# Mutating a minibinder against a DUF6362 protein

The target is a DUF6362 domain-containing protein from Rhizorhabdus sp.

Target sequence: MITEAEEAMLWLRWLEKDDAQIVWLRANRTPWKKICWEVGLSRPAANRHWQYGIAVITWRLNGRAPSAKRSRRFVVENADRLSRKIVM

Starting binder: NAEDDAERAENQESLLKYFLKALRRIAKKKKNPKLKREAEQMASVVQKQLSKLQTLKRNGVRASKRTLSRGSKIIRDAITAILDLAFQ

Structure prediction before any mutation:
């Protein structure tokens, strides 16, 4: 039987290493201040990695992989709009 | 295209069933009443979308792009909730 935590770890395999690290740390309730110190990023930069990671998981669970040609901003902004005429 | 939307509806139904089970297990295991309520509230949102998709499928009615877009957002919210709650 696979636990909810084990399932979440399988989702992390879809992510780039830096994104996965930040998503993992937030999943363990690590405070943003500690995350930023650990990864050497500003809070806004760390948050952007987190948002992108969640977006990639969302894309993948909707049956689509983000194109390597699309910007990270495009992927984040369109995660809620995949069914709205986004041609891949 | 229409094939992508149909496949997406089937994917949403499958994922929502899984997320519902996961969120209910999380809620059952939680000792903290705030975390328990968070899991239950997200489970309720997931249940409603799942029921809508199942009713449409049973009646032979195709889910609209608006329904699928709403489902995509619910999937993202469920991912976030499971990530936030599974390790606490």
């Amino acid at each position: 039987m696979i636990t909810e935590a084990e399932e979440a770890m399988l989702w992390l395999r879809w992510l780039e290493k830096d994104d996965a690290q930040i998503v993992w740390l937030r999943a363990n309730r690590t405070p943003w201040k500690k995350i930023c110190w650990e990864v050497g990023l500003s809070r806004p930069a760390a948050n952007r990695h987190w948002q992108y990671g969640i977006a990639v998981i969302t894309w993948r669970l909707n049956g689509r992989a983000p194109s390597a040609k699309r910007s990270r901003r495009f992927v984040v902004e369109n995660a809620d709009r995949l069914s709205r005429k986004i041609v891949m | 295209n229409a094939e992508d939307d149909a496949e997406r509806a089937e994917n949403q139904e499958s994922l929502l069933k899984y997320f519902l089970k996961a969120l209910r297990r999380i809620a059952k295991k939680k000792k903290n009443p705030k975390l328990k309520r968070e899991a239950e509230q997200m489970a309720s949102v997931v249940q409603k979308q799942l029921s809508k998709l199942q009713t449409l499928k049973r009646n032979g009615v195709r889910a609209s792009k608006r329904t699928l877009s709403r489902g995509s957002k619910i999937i993202r919210d469920a991912i976030t909730a499971i990530l936030d709650l599974a390790f606490q």

All structures and outcomes here are computed, so statements about binding describe predicted interfaces that no experiment has checked.

## 1. Leu15Tyr and Arg76Asn

Binder Leu15, in helix 1, rests against target Leu61. Binder Arg76, in helix 3, touches target Ile54 and forms a salt bridge with Asp80.

Predicted affinity falls relative to the start, which remains the incumbent. Tyr15 only grazes target Asn62, and Asn76 hardly reaches Ile54. Losing both a hydrophobic contact and a charge pair is the likely cost.

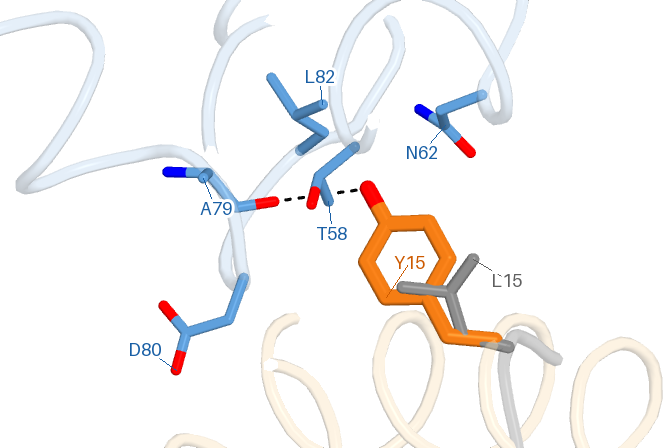
Leu15Tyr, with the old binder laid onto the new pose, the old side chain gray, the new one orange, and target Thr58, Asn62 and Leu82 blue. Throughout, dashed lines are the polar contacts of just the one model drawn; a bond that most other predictions lack is treated as absent in the text.

## 2. Arg8Asn and Arg25Met

Both mutations lie in binder helix 1. Arg8 has no stable target contact, while Arg25 lies against target Glu4 and pairs with its charge.

The mutant is predicted to be deleterious. Asn8 reaches target Ser83, and Met25 still touches Glu4, but methionine cannot form a salt bridge. That loss probably outweighs the added contact.

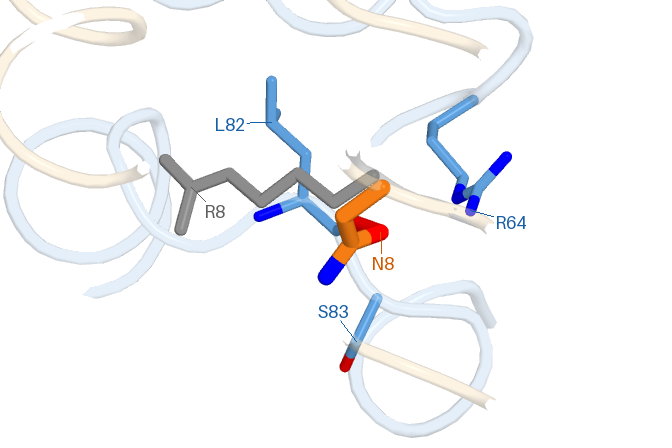
Arg8Asn near target Arg64, Leu82 and Ser83, with the old binder laid onto the new pose.

## 3. Leu83Arg, Phe87Val and Gln88Ser

Binder Leu83, in helix 3, sits among target Ala8, Trp11 and Ala27. In the binder's terminal loop, Phe87 covers target Ala5, Ala8 and Trp24, and Gln88 brushes Asn28.

Predicted affinity falls sharply, and the binder cannot be placed reliably, so its new contacts are unknown. Putting a charge into a hydrophobic pocket is a plausible cause, though shrinking Phe87 may contribute.

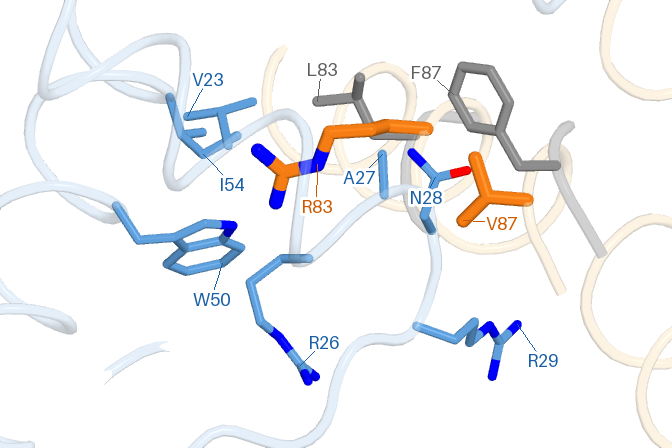
Leu83Arg and Phe87Val laid onto the earlier pose, near target Val23, Ala27, Asn28 and Ile54.

## 4. Leu68Ser and Leu83Thr

Two leucines in binder helix 3 become small and polar. Leu68 has no lasting target contact, whereas Leu83 meets target Ala8, Trp11 and Ala27.

This pair is predicted to be strongly deleterious, and no trustworthy pose emerges. Threonine may be too short and polar for the pocket, and Ser68 could separately weaken the binder's fold.

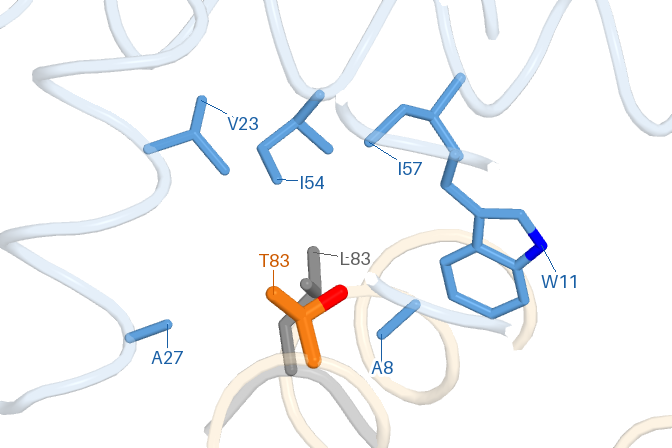
Leu83Thr with target Ala8, Trp11, Val23 and Ala27.

## 5. Arg8Gln and Leu83Tyr

Binder Arg8 has no regular partner on the target, and Leu83 occupies the pocket lined by target Ala8, Trp11 and Ala27.

Predicted affinity rises, making this mutant the incumbent. Tyr83 keeps those neighbours, adds target Leu12, Val23, Ile54 and Ile57, and hydrogen-bonds to the Ala8 backbone. Gln8 touches target Leu82. Elsewhere, binder Arg76 gains a hydrogen bond to the backbone of target Val76, while binder Tyr18 leaves target Glu7. The ring probably helps by filling the pocket while satisfying its hydroxyl, although Gln8 may share the credit.

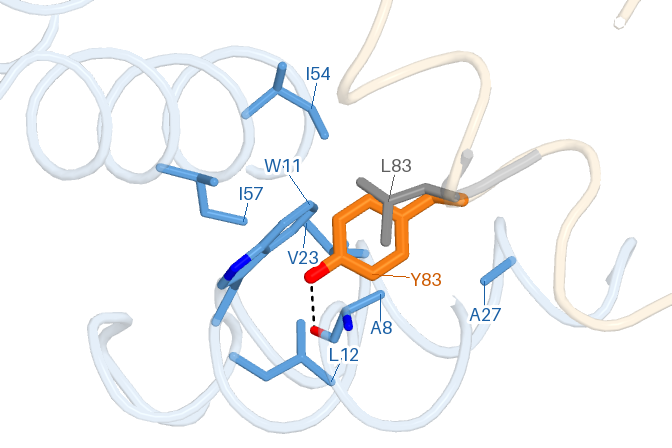
Leu83Tyr with target Ala8, Trp11, Leu12, Val23, Ala27, Ile54 and Ile57.

## 6. Tyr83Glu and Gln88Glu

Binder Tyr83 fills the pocket around target Trp11, and Gln88 now leans on target Arg29.

A large fall in predicted affinity follows, with no dependable placement of the binder. Burying a carboxylate among nonpolar side chains is costly, which makes Glu83 the likelier cause.

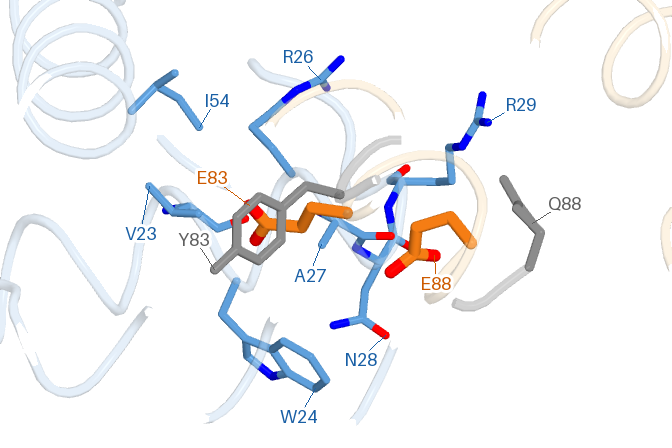
Tyr83Glu and Gln88Glu laid onto the earlier pose, near target Val23, Ala27, Arg29 and Ile54.

## 7. Ala22Met, Arg76Pro and Tyr83Leu

Binder Ala22, in helix 1, scarcely reaches target Glu4. Binder Arg76 contacts target Thr58, pairs with Asp80 and bonds to the Val76 backbone. The pocket-filling Tyr83 reverts to leucine.

Together these are predicted to be beneficial, and all three carry forward. Met22 spreads across target Glu4, Glu7 and Trp11, and binder Tyr18 gains hydrogen bonds to the last two. Pro76 merely skims target Ile54, while Leu83 contacts Trp11 and Leu12. Since both helix 3 positions lose contacts, Met22 and the newly engaged Tyr18 are the likeliest source of the gain, though no mutation is isolated.

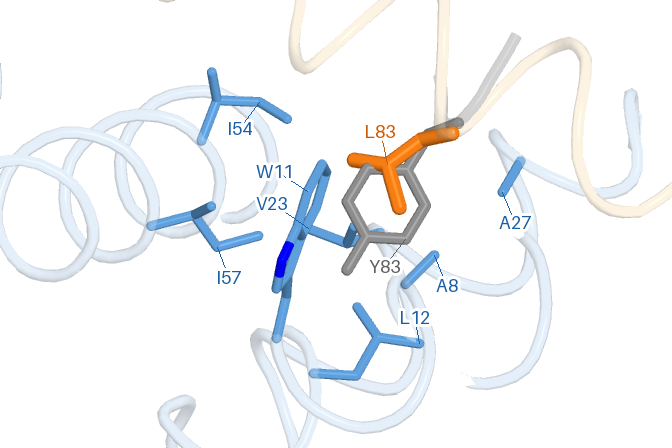
Tyr83Leu with target Ala8, Trp11, Leu12 and Ala27.

## 8. Ile79Leu and Leu85Phe

In binder helix 3, Ile79 nestles among target Trp11, Ile54, Ile57, Thr58 and Leu61. Leu85 makes only glancing contact with target Arg29.

Predicted affinity falls steeply. Leu79 retains every neighbour except Leu61, and Phe85 stays marginal. These small contact changes do not explain so large an effect, though the site may prefer isoleucine's shape.

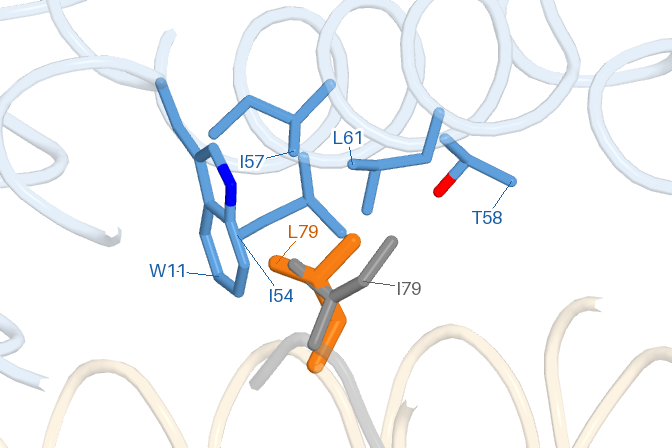
Ile79Leu with target Trp11, Ile54, Ile57, Thr58 and Leu61.

## 9. Gln8Tyr and Gln12Tyr

Neither of these glutamines in binder helix 1 touches the target consistently in the incumbent.

The change is predicted to be neutral and is not kept. Tyr8 meets target Ser83 and Ile86, while Tyr12 finds no steady partner. Extra packing at this edge seems to add little.

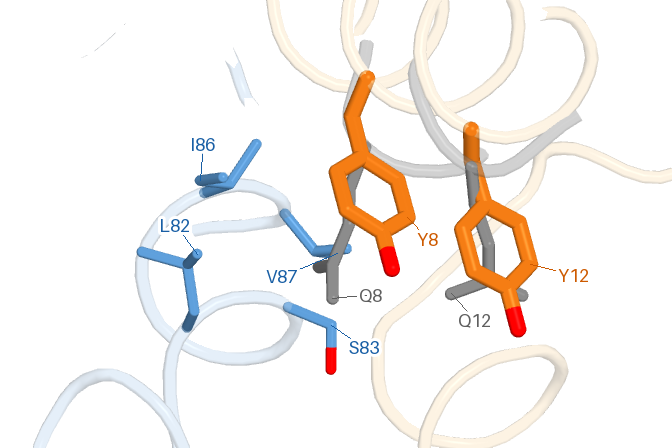
Gln8Tyr and Gln12Tyr with target Leu82, Ser83, Ile86 and Val87.

## 10. Gln8Glu and Leu15Glu

Glutamate replaces both binder Gln8, which lacks a stable contact, and Leu15, which lies against target Leu61.

The pair is predicted to be highly deleterious, leaving the binding pose uncertain. Glu15 would put a charge against a hydrophobic surface, and Glu8 might also be repelled by target Asp80.

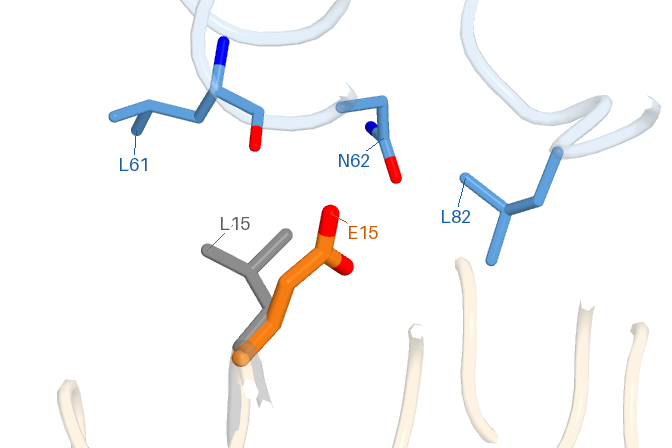
Leu15Glu laid onto the earlier pose, near target Leu61, Asn62 and Leu82.

## 11. Tyr18Ile and Phe87Tyr

Binder Tyr18 hydrogen-bonds to target Glu7 and Trp11, and packs against both and Leu61. Binder Phe87 covers target Ala5, Ala8 and Met9.

Predicted affinity is essentially unchanged, so the incumbent stays. Ile18 keeps only a faint contact with Leu61. Tyr87 bonds to the target Ala5 backbone and touches Ala5, Met9 and Trp24, while binder Leu15 picks up target Asn62. Gains at position 87 may offset losses at 18.

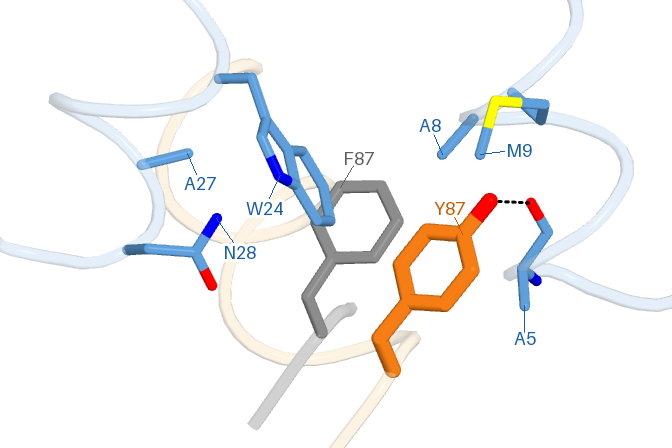
Phe87Tyr with target Ala5, Ala8, Met9 and Trp24.

## 12. Ile26Arg and Phe87Leu

Binder Ile26, in helix 1, rests on target Glu4, and the Phe87 ring lies over target Ala5, Ala8 and Met9.

Here predicted affinity falls a long way. Arg26 just grazes target Glu4 and Ala5, forming no salt bridge. Leu87 keeps Met9 but shifts toward target Trp24, Ala27 and Asn28. Binder Tyr18 loses its bond to target Trp11, binder Ala86 leaves Glu4, and binder Lys34 approaches the likewise positive target Arg29. The two mutations together appear to unsettle this end of the interface.

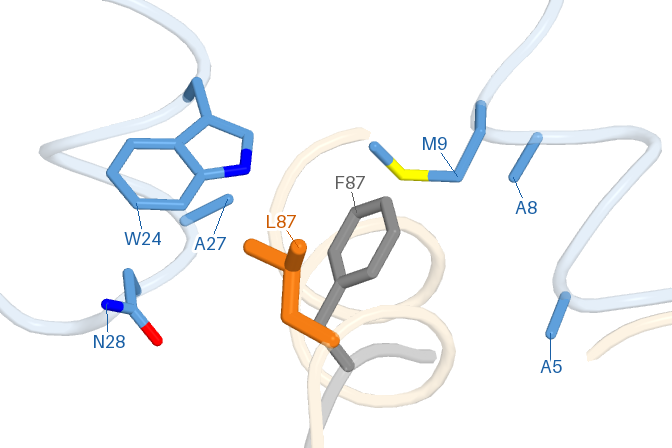
Phe87Leu with target Ala5, Ala8, Met9, Trp24, Ala27 and Asn28.

## 13. Arg25His and Thr80Phe

Binder Arg25 forms a salt bridge with target Glu4. Thr80, in binder helix 3, lightly touches target Trp50 and Ile54.

The mutant is predicted to be deleterious. His25 still contacts Glu4, with a hydrogen bond replacing the salt bridge, and Phe80 settles against Trp50. As with Met25, the missing charge may matter, although the bulk of Phe80 could also be responsible.

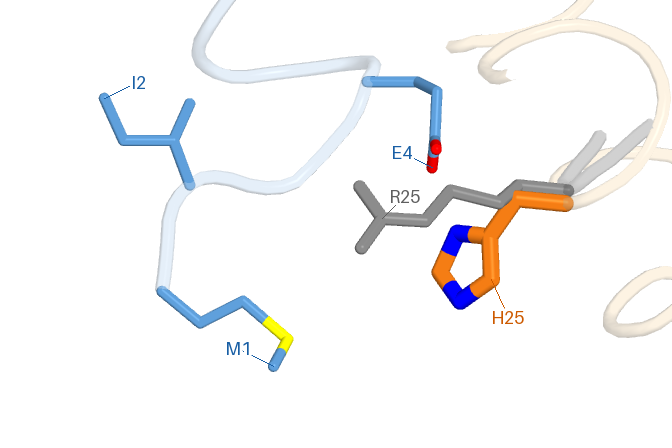
Arg25His with target Met1, Ile2 and Glu4.

## 14. Gln8Arg and Leu85Ile

Binder Gln8, still without a steady partner, returns to arginine. Binder Leu85 only brushes target Arg29.

Predicted affinity rises, and both mutations join the incumbent. Arg8 packs against target Asp80, forming a salt bridge and a backbone hydrogen bond despite the nearby positive charge of target Arg81. Ile85 makes no stable contact, so Arg8 is the likelier contributor. The same arginine has no partner in the starting design; perhaps removing binder Arg76 has freed Asp80 for it.

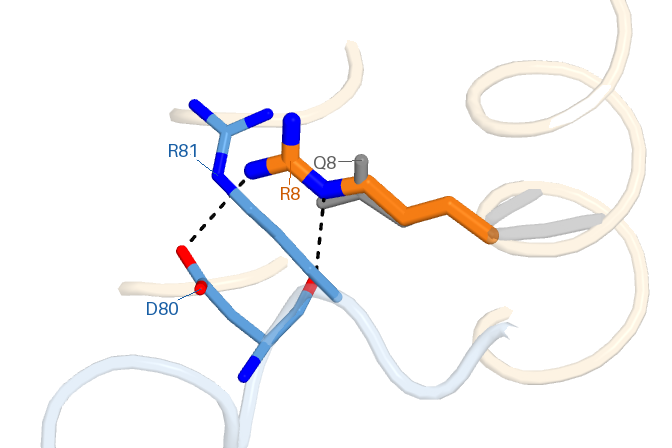
Gln8Arg near target Asp80 and Arg81, with the old binder laid onto the new pose.

## 15. Asp4Glu and Thr80Gln

Binder Asp4, early in helix 1, skims target Ser83 and Lys85. Binder Thr80 now sits against target Ala27.

The result is a fall in predicted affinity. The binder's new Glu4 has no lasting contact, while Gln80 packs against target Trp50 and hydrogen-bonds to it. However, binder Arg8, Pro76 and Leu83 lose packing against target Asp80, Ile54 and Ala8, respectively. Like Phe80, a longer side chain may reach Trp50 at the expense of the overall fit.

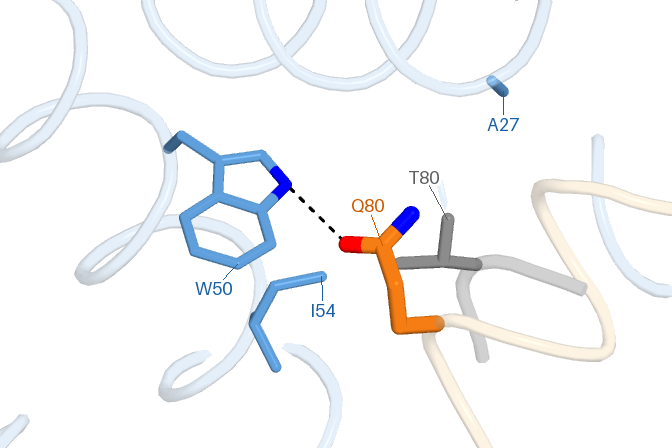
Thr80Gln with target Ala27, Trp50 and Ile54.

## 16. Asp4Glu, Met22Ala and Pro76Arg

Binder Asp4 lies just within reach of target Ser83 and Lys85. Met22 spans target Glu4, Glu7 and Trp11, and Pro76 rests on target Ile54.

This combination is predicted to be strongly deleterious. Binder Glu4 forms a salt bridge with target Arg81, but Ala22 hardly touches target Glu4, and Arg76 contacts Ile54 without recovering Asp80. Binder Tyr18 loses its bond to target Trp11, and binder Ile75 and Thr80 lose packing. Renewed contacts from binder Arg25 to target Glu4 and from binder Ile79 to target Thr58 do not compensate. As in mutant 7, Met22 seems to support Tyr18, though its effect cannot be separated from that of Pro76.

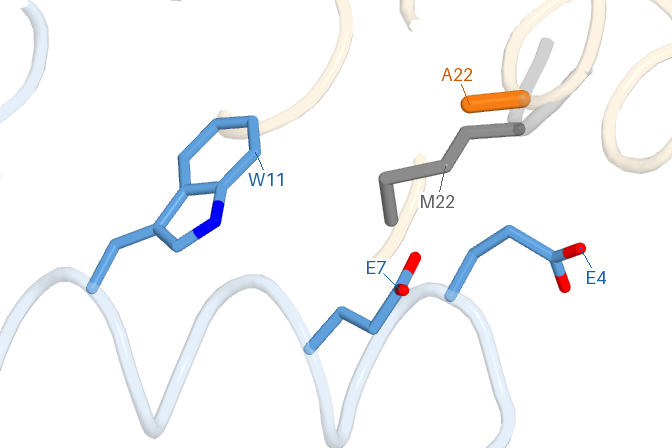
Met22Ala with target Glu4, Glu7 and Trp11.

## The resulting design and what the target wants

Mutant 14 is the best overall, with predicted affinity far above the start and a confidently modelled interface. Its net mutations are Ala22Met, Arg76Pro and Leu85Ile, since positions 8 and 83 have reverted.

Final binder: NAEDDAERAENQESLLKYFLKMLRRIAKKKKNPKLKREAEQMASVVQKQLSKLQTLKRNGVRASKRTLSRGSKIIPDAITAILDIAFQ

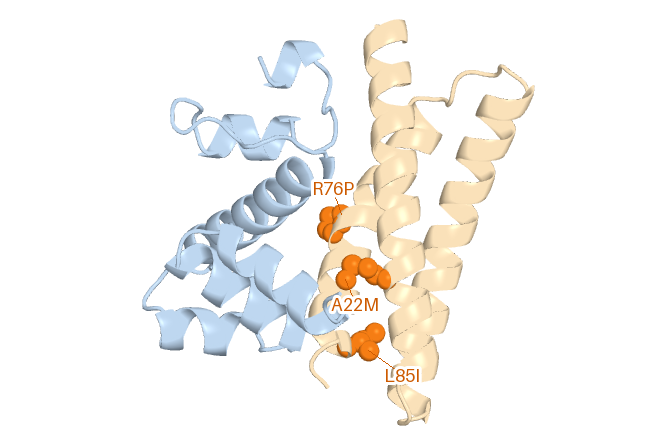
The whole final complex, with the target pale blue, the binder pale orange and side chains that differ from the start as orange spheres.

Every mutant combines mutations, so preferences at single positions are inferences. The predictions favor a hydrophobic core around target Trp11, built from binder Met22, Ile79, Ile82 and either leucine or tyrosine at 83, with Pro76 accompanying Met22. Binder Leu15 and Phe19 cover target Leu61, and an aromatic ring at binder position 87 suits target Ala5, Met9 and Trp24. Binder Tyr18 adds hydrogen bonds, although its loss is tolerated alongside Tyr87.

Around that core, the predictions favor positive side chains facing the target's acids: binder Arg8 at target Asp80, and binder Arg25 and Lys29 near target Glu4. On the binder, they argue against charged or small polar residues at 83, tyrosine or glutamate at 15, smaller aliphatic residues at 87 and larger side chains at 80. Even leucine for isoleucine at 79 deserves caution.